User: The target is a histone.

Target sequence: MVKDFPLHSLEKLAKRVGVERISKEALIELREILLEIANDIARDAVEICSHAKRVTIKKSDVQLASKKYREKL

Starting binder: SDEDELEQKLIEKAYINIAELIVEIAAEVAENGSRAKLILALFALEIAKEILENIEPEKLKDEAKEVIDEIDKMIKRLEKKLKEQEEEEQ

The predicted pose of the binder on its target:
């Protein structure tokens, strides 16, 4: 898990898009959820790559790993 | 161990590919996305950029920087689209 991300970029974005009264706690939770999803996709992509007996991840591995999230959107 | 180090390097490469996919999804959102999707895509792009800025393997840094440049361009495109939607709703 990537740690110690500064929140100022997300705070600036929220302000720019008109969500000016979002708490730091809500921003932390949003960031943690998105990072958790990214990490889940990354680990699944590594498993797909290893199953194919490759040592290099292909974009198709990530596309396959992310499919469950894309179908819900 | 050596297996753990290889896995971590593969994970960081996967993050670069994830960021590339986020840019592709954001381009689709820029064409026909609702305000909510535009905002979500902007958050995802910012997080992807921060992940790539922390890529440590030197071999991957040039590749990550290329994707960061694409992310910055897409952020500007989505912000412009979001502003245009707000003006149309007046």
């Amino acid at each position: 898990m990537v740690k110690d991300f500064p929140l100022h970029s997300l705070e600036k974005l929220a302000k720019r898009v008109g969500v000016e009264r979002i708490s730091k706690e809500a921003l932390i939770e949003l960031r943690e959820i998105l990072l958790e999803i990214a990490n889940d996709i990354a680990r699944d992509a590594v498993e797909i790559c290893s199953h194919a007996k490759r040592v290099t991840i292909k974009k198709s591995d990530v596309q396959l790993a992310s499919k469950k999230y894309r179908e819900k959107l | 161990s050596d297996e753990d180090e290889l896995e971590q390097k593969l994970i960081e490469k996967a993050y670069i590919n994830i960021a590339e996919l986020i840019v592709e999804i954001a381009a689709e959102v820029a064409e026909n996305g609702s305000r909510a999707k535009l905002i979500l895509a902007l958050f995802a792009l910012e997080i992807a950029k921060e992940i790539l800025e922390n890529i440590e393997p030197e071999k991957l840094k040039d590749e990550a920087k290329e994707v960061i440049d694409e992310i910055d361009k897409m952020i500007k495109r989505l912000e412009k689209k979001l502003k245009e939607q707000e003006e149309e709703e007046q």

All structures and binding effects here come from computer prediction, not from experiments.

The first mutant combines L10F and E79K. The binder's L10, in helix 1, packs on target V46 and I57, and its E79, in helix 3, forms a salt bridge with target R16. Any predicted binding penalty?

Reply: Yes, a penalty, and no reliable pose emerges. Lysine would face a like charge and phenylalanine may crowd its site, but either could be responsible. The starting design stays the parent.

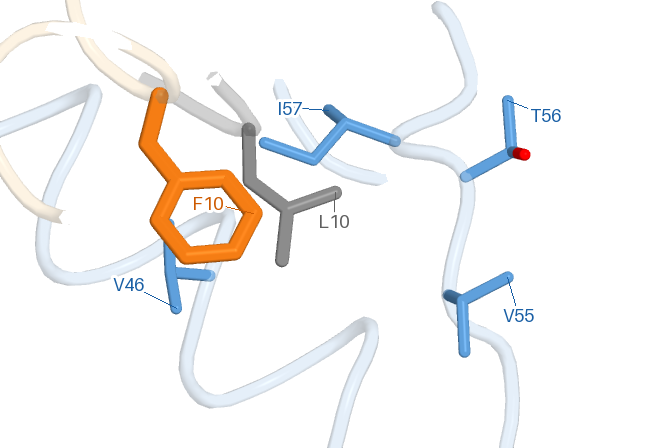
L10F near target V46 and I57, with the old side chain gray, the new one orange and target residues blue. The close-ups each come from a single predicted structure, whose polar contacts are dashed; the text follows the consensus of the predictions, so the two can differ.

User: Binder A14, in helix 1, rests on target A42. Say whether A14Q hurts or helps predicted binding.

Reply: It hurts, leaving the binder's placement uncertain. Alanine against alanine suggests a close fit, with little room for a longer, polar side chain.

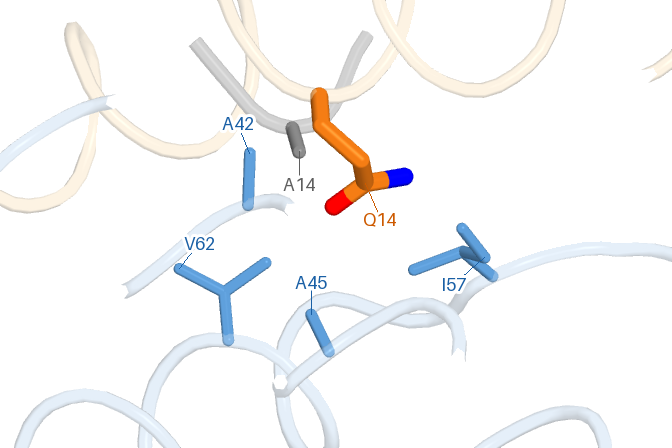
A14Q near target A42, A45, I57 and V62.

User: Binder I11 touches target R43, while E50 and I51 in helix 2 touch target F5 and L35. Do I11V, E50K and I51N raise modelled binding?

Reply: They don't; they lower it, and no dependable pose is found. Trimming one isoleucine and making another polar could weaken the packing, though the charge reversal may also matter.

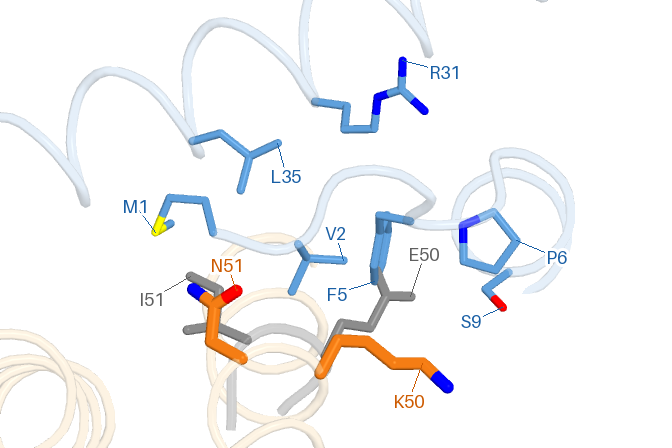
E50K and I51N near target F5, P6, R31 and L35.

User: Any predicted penalty from L10F with E50G and N54F? Binder L10 meets target V46 and I57, E50 meets target F5, and N54 has no stable partner.

Reply: Yes, and the docking is unresolved. Glycine removes the side chain against target F5 and may loosen helix 2. L10F recurs here, but again it isn't tested alone.

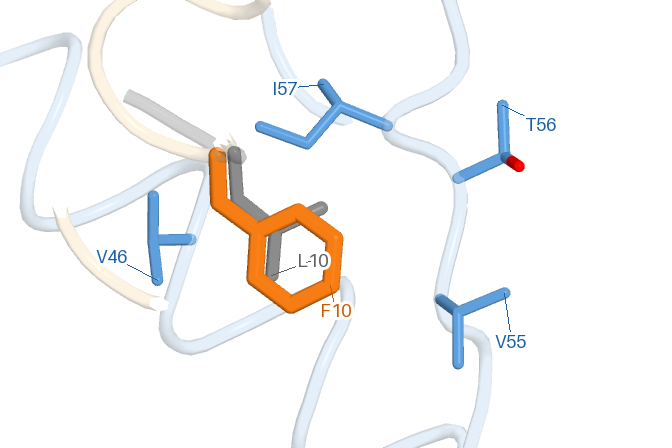
L10F near target V46, V55, T56 and I57.

User: Binder A14, E50 and I51 contact target A42, F5 and L35, respectively. Do A14F, E50V and I51Y help or hurt in the prediction?

Reply: They hurt, with no trustworthy pose. A ring at 14 would plausibly jam where glutamine already fares poorly, although the other mutations may contribute.

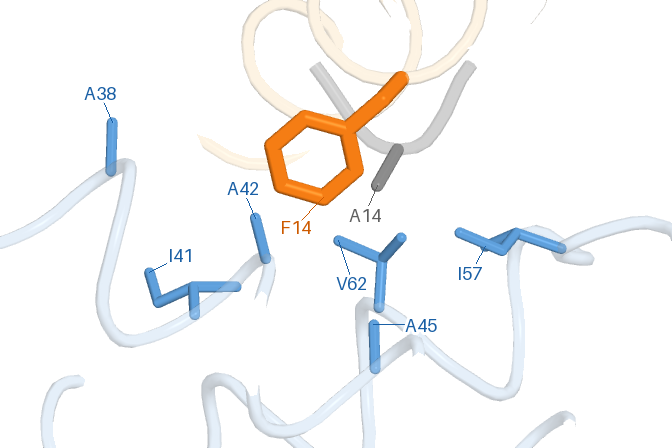
A14F near target I41, A42, A45 and V62.

User: Binder I18, in helix 1, lies against target I41, A42 and V62. Say whether I18K raises predicted binding.

Reply: It lowers it, and the model can't settle on a pose. Burying a long, charged side chain in that nonpolar patch is probably costly.

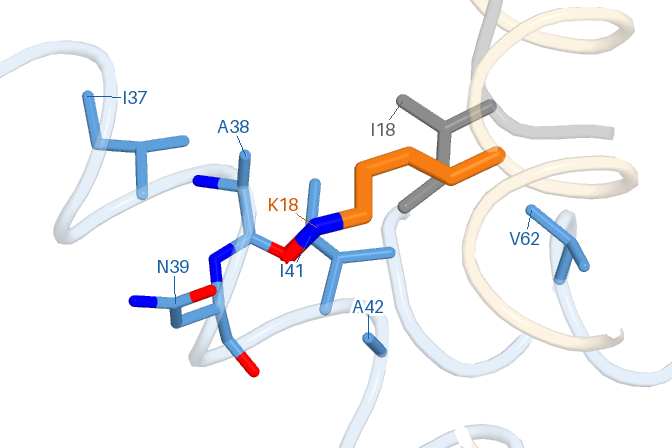
I18K near target I41, A42 and V62.

User: Binder E24 pairs with target K59, and E79 with target R16. Binder F43, in helix 2, nestles among target L10, L13, A14 and L30. Any computed penalty from E24R, F43L and E79P?

Reply: Yes, and the pose becomes unreliable. Both salt bridges lose their acid, leucine fills less space than phenylalanine, and proline may disrupt helix 3. Any of these could explain it.

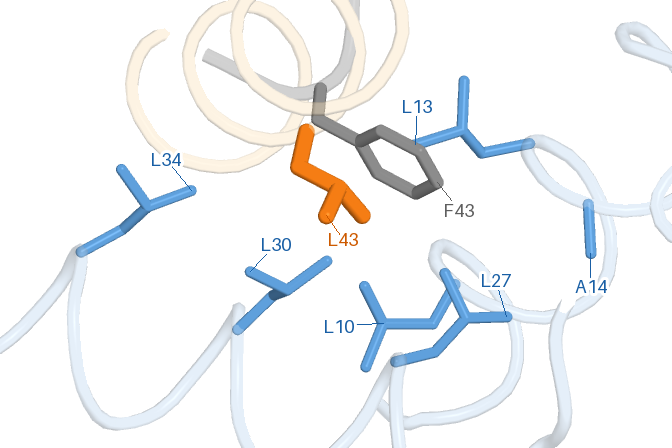
F43L near target L10, L13, A14 and L30.

User: Binder I11 leans on target R43, and L82, in helix 3, on target V17. Say whether I11M with L82I hurts or helps predicted binding.

Reply: It helps, and this mutant becomes the parent. M11 reaches target A42 and V46 as well as R43, while I82 keeps V17. Binder L10 gains target T56, though the salt bridge from binder E7 to target R43 goes, as do contacts with target Q63 and R70. Flexible methionine may fit this surface better, but its share can't be separated from that of L82I.

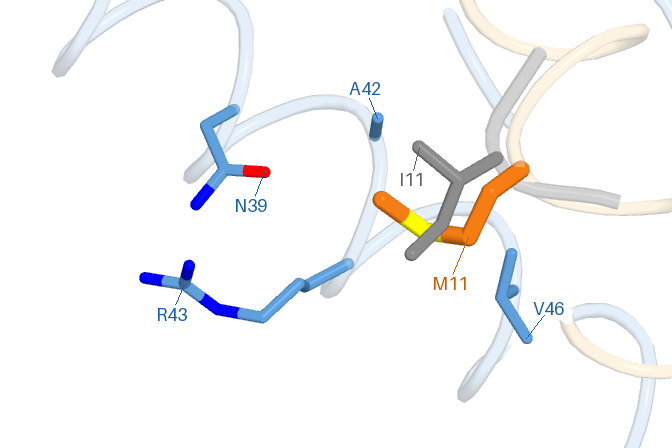
I11M near target A42, R43 and V46.

User: Binder Y15 packs on target A38, N39 and A42 and hydrogen-bonds to N39. Binder E24 pairs with target K59, and R35 bonds to the backbone of target V17. Do Y15M, E24A and R35M raise predicted binding?

Reply: No, it falls below the new parent's, with no convincing pose. The replacements can't make those polar interactions, which may be why.

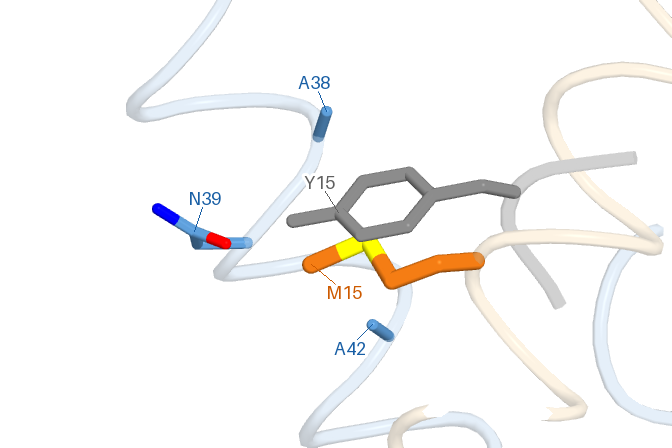
Y15M near target A38, N39 and A42.

User: Any modelled penalty from A27G, L42A and E50M? Binder A27 has no lasting target contact, L42 touches target L13, and E50 now touches target P6 and forms a salt bridge with R31.

Reply: None; it's a bonus, and all three carry forward. M50 trades the salt bridge for packing on target F5, P6 and L10. Binder A42 still touches target L13, now joined by binder E46, while G27 makes no steady contact. Binder Y15 loses some packing. Methionine covering a nonpolar patch is a plausible source of the gain, though it isn't isolated.

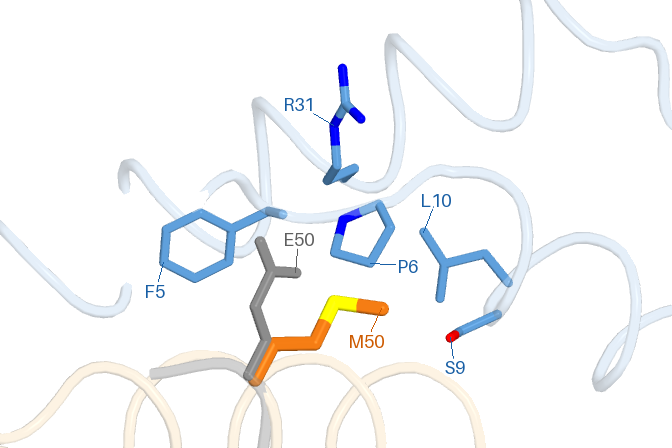
E50M near target F5, P6, L10 and R31.

User: Binder Y15 hydrogen-bonds to target N39 and touches A42, and binder E79 packs and pairs with target R16. Are Y15W and E79Q predicted to hurt or help?

Reply: They hurt badly, and no clear pose remains. Tryptophan is bulkier and lacks the hydroxyl, while glutamine lacks the charge, so both interactions may suffer.

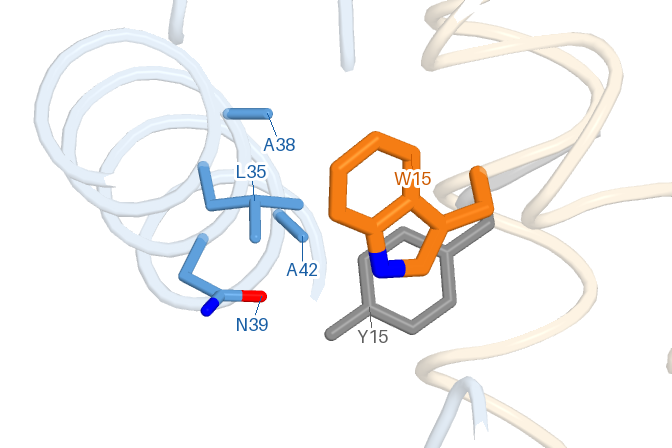
Y15W near target A38, N39 and A42.

User: Binder L40, in helix 2, only grazes target L30. Say whether L40D raises computed binding.

Reply: It lowers it sharply, with no credible pose. So slight a contact hardly explains that. Leucine may support the binder's own core, where aspartate would be a buried charge.

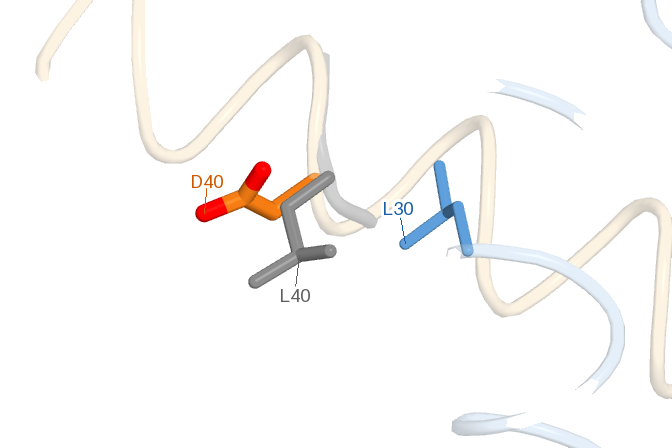
L40D laid onto the parent's pose, near target L30.

User: Binder I47, in helix 2, packs on target L10, R31, L34 and L35. Any predicted penalty from I47V?

Reply: None, and no bonus either, so the parent stays. V47 keeps target L34 and L35 but loses the others, and binder E46 gains a hydrogen bond to target S9. The retained leucine contacts may be enough.

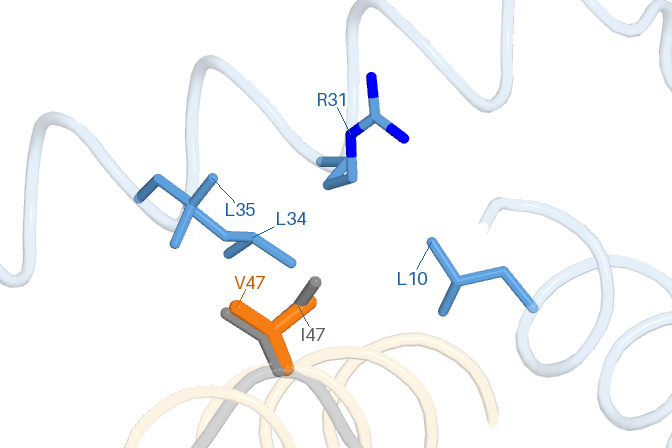
I47V near target L10, R31, L34 and L35.

User: Binder E24 pairs with target K59, E46 lies on target S9, L10 and L13, and M50 covers target F5, P6 and L10. Say whether E24Y, E46S and M50L hurt or help predicted binding.

Reply: They hurt greatly, and the placement is in doubt. A salt bridge loses its acid, and the shorter serine and leucine may fall short of their partners.

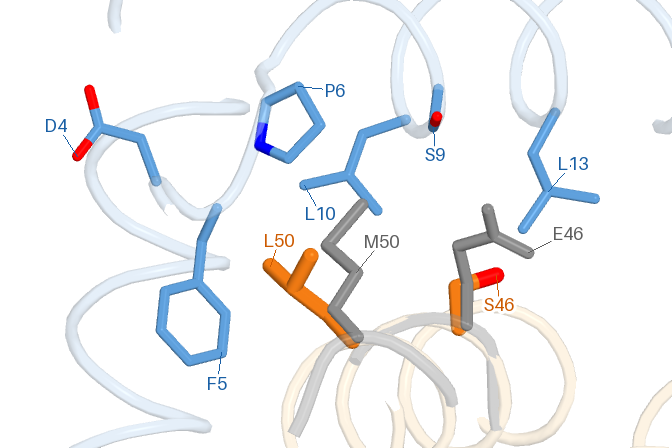
M50L and E46S laid onto the parent's pose, near target F5, P6, S9, L10 and L13.

User: Binder A14 now touches target A42 and I57. Does A14L raise modelled binding?

Reply: No, it drops steeply, without a reliable pose. Since nonpolar leucine fares poorly, like glutamine, size seems to be the problem.

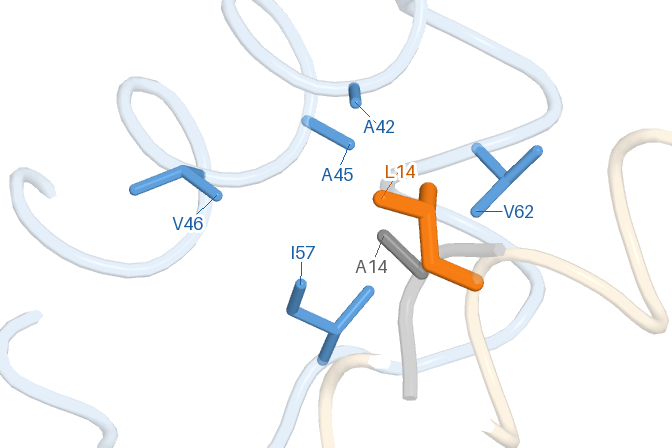
A14L near target A42, A45, I57 and V62.

User: Any predicted penalty from L10G, E24R and E46Y? Binder L10 sits among target V46, V55, T56 and I57, E24 pairs with target K59, and E46 contacts target S9, L10 and L13.

Reply: Yes, a large one, and the docking is uncertain. Glycine would leave a hollow, arginine could repel target K59, and tyrosine might crowd the target's helix. Their effects can't be told apart.

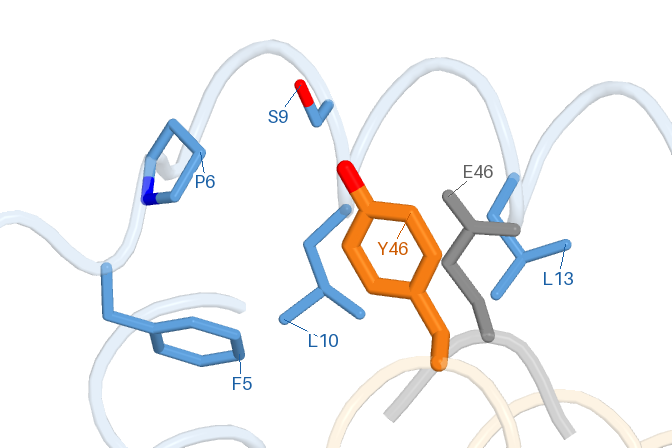
E46Y near target S9, L10 and L13.

User: Binder L10 and E46 have those same partners, and I18 meets target I41, A42 and V62. Do L10I, I18F and E46V hurt or help computed binding?

Reply: They hurt severely, with no settled pose. All the replacements are nonpolar, so shape may be at issue: isoleucine and valine branch close to the backbone, and phenylalanine adds bulk.

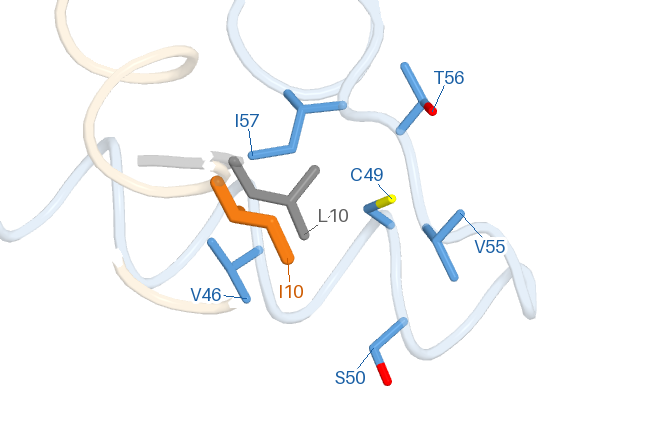
L10I near target V46, V55, T56 and I57.

User: Binder N17, in helix 1, touches target V62. Say whether N17Y raises predicted binding.

Reply: It does, by a wide margin, making this the parent. Y17 keeps target V62 and extends over I57, K58 and K59. Its ring probably covers nonpolar surface, including the lysines' carbon chains, that asparagine can't reach.

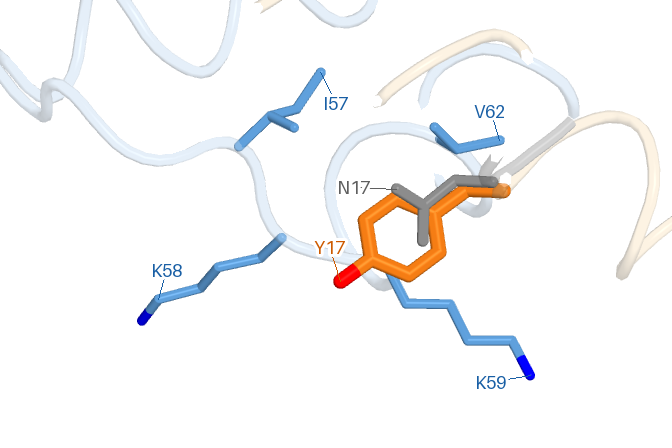
N17Y near target I57, K58, K59 and V62.

User: Binder E7, in helix 1, just brushes target V46. Binder I18 touches target I41 and A42, and I47 touches target L10, R31, L34 and L35. Any predicted penalty from E7Y, I18T and I47V?

Reply: None; it's a bonus, and all three are kept. Y7 packs on target V46, T18 on A38 and I41, and V47 on R31, L34 and L35. Binder E20 gains a salt bridge to target K59 and N54 reaches target K3, while binder L10 loses target I57. I47V was neutral in an earlier parent, so the gain may come from the new ring or the compact threonine.

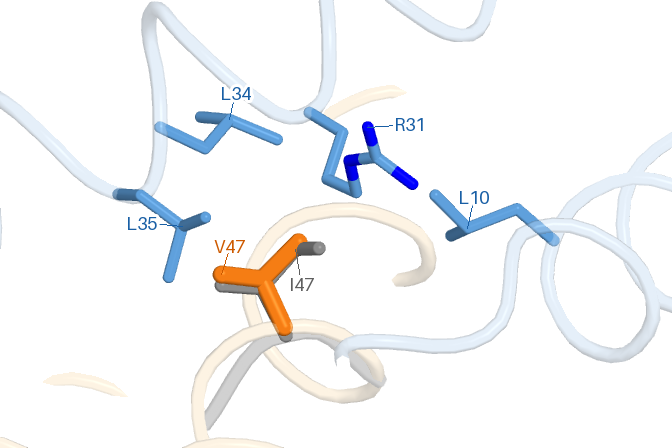
I47V near target L10, R31, L34 and L35.

User: Which design is best overall?

Reply: That last mutant, carrying E7Y, I11M, N17Y, I18T, A27G, L42A, I47V, E50M and L82I. It is predicted to bind far better than the start, with a confidently modelled interface.

Final binder: SDEDELYQKLMEKAYIYTAELIVEIAGEVAENGSRAKLILAAFALEVAKMILENIEPEKLKDEAKEVIDEIDKMIKRLEKKIKEQEEEEQ

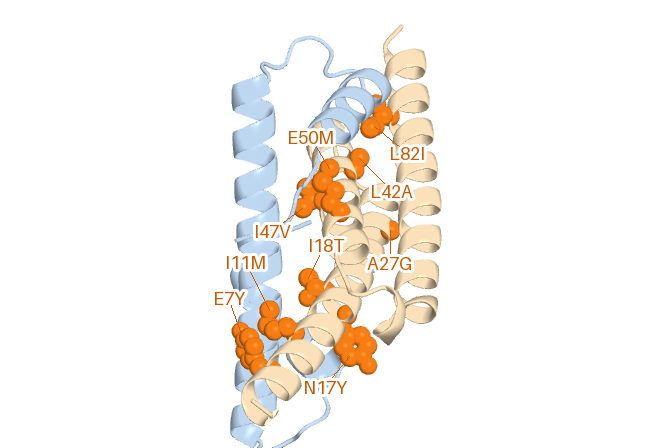
The final complex, with the target pale blue, the binder pale orange and the changed side chains as orange spheres.

User: What does this target want from a binder?

Reply: The predictions favor close, largely nonpolar packing from two helices. On binder helix 1, the clearest lessons are tyrosine at 17, over target I57 to K59 and V62, and a small alanine at 14, against target A42. Binder Y7, L10 and M11 gather around target V46, and position 18 accepts a compact isoleucine or threonine beside target I41.

On binder helix 2, the favored design sets F43 among target L10, L13 and L30, valine at 47 and I51 against target L35, and M50 on target F5. Isoleucine also serves at 47. Polar links run from binder Y15 to target N39 and E46 to target S9, while binder E20, E28 and E79 pair with target K59, R70 and R16. Support for many of these choices comes only from contacts or combined mutations.

The predictions argue against larger residues at binder position 14, lysine at 18 and aspartate at 40. Less certainly, they discourage replacing binder L10, Y15, F43 or E46, or removing the acids at 24 and 79.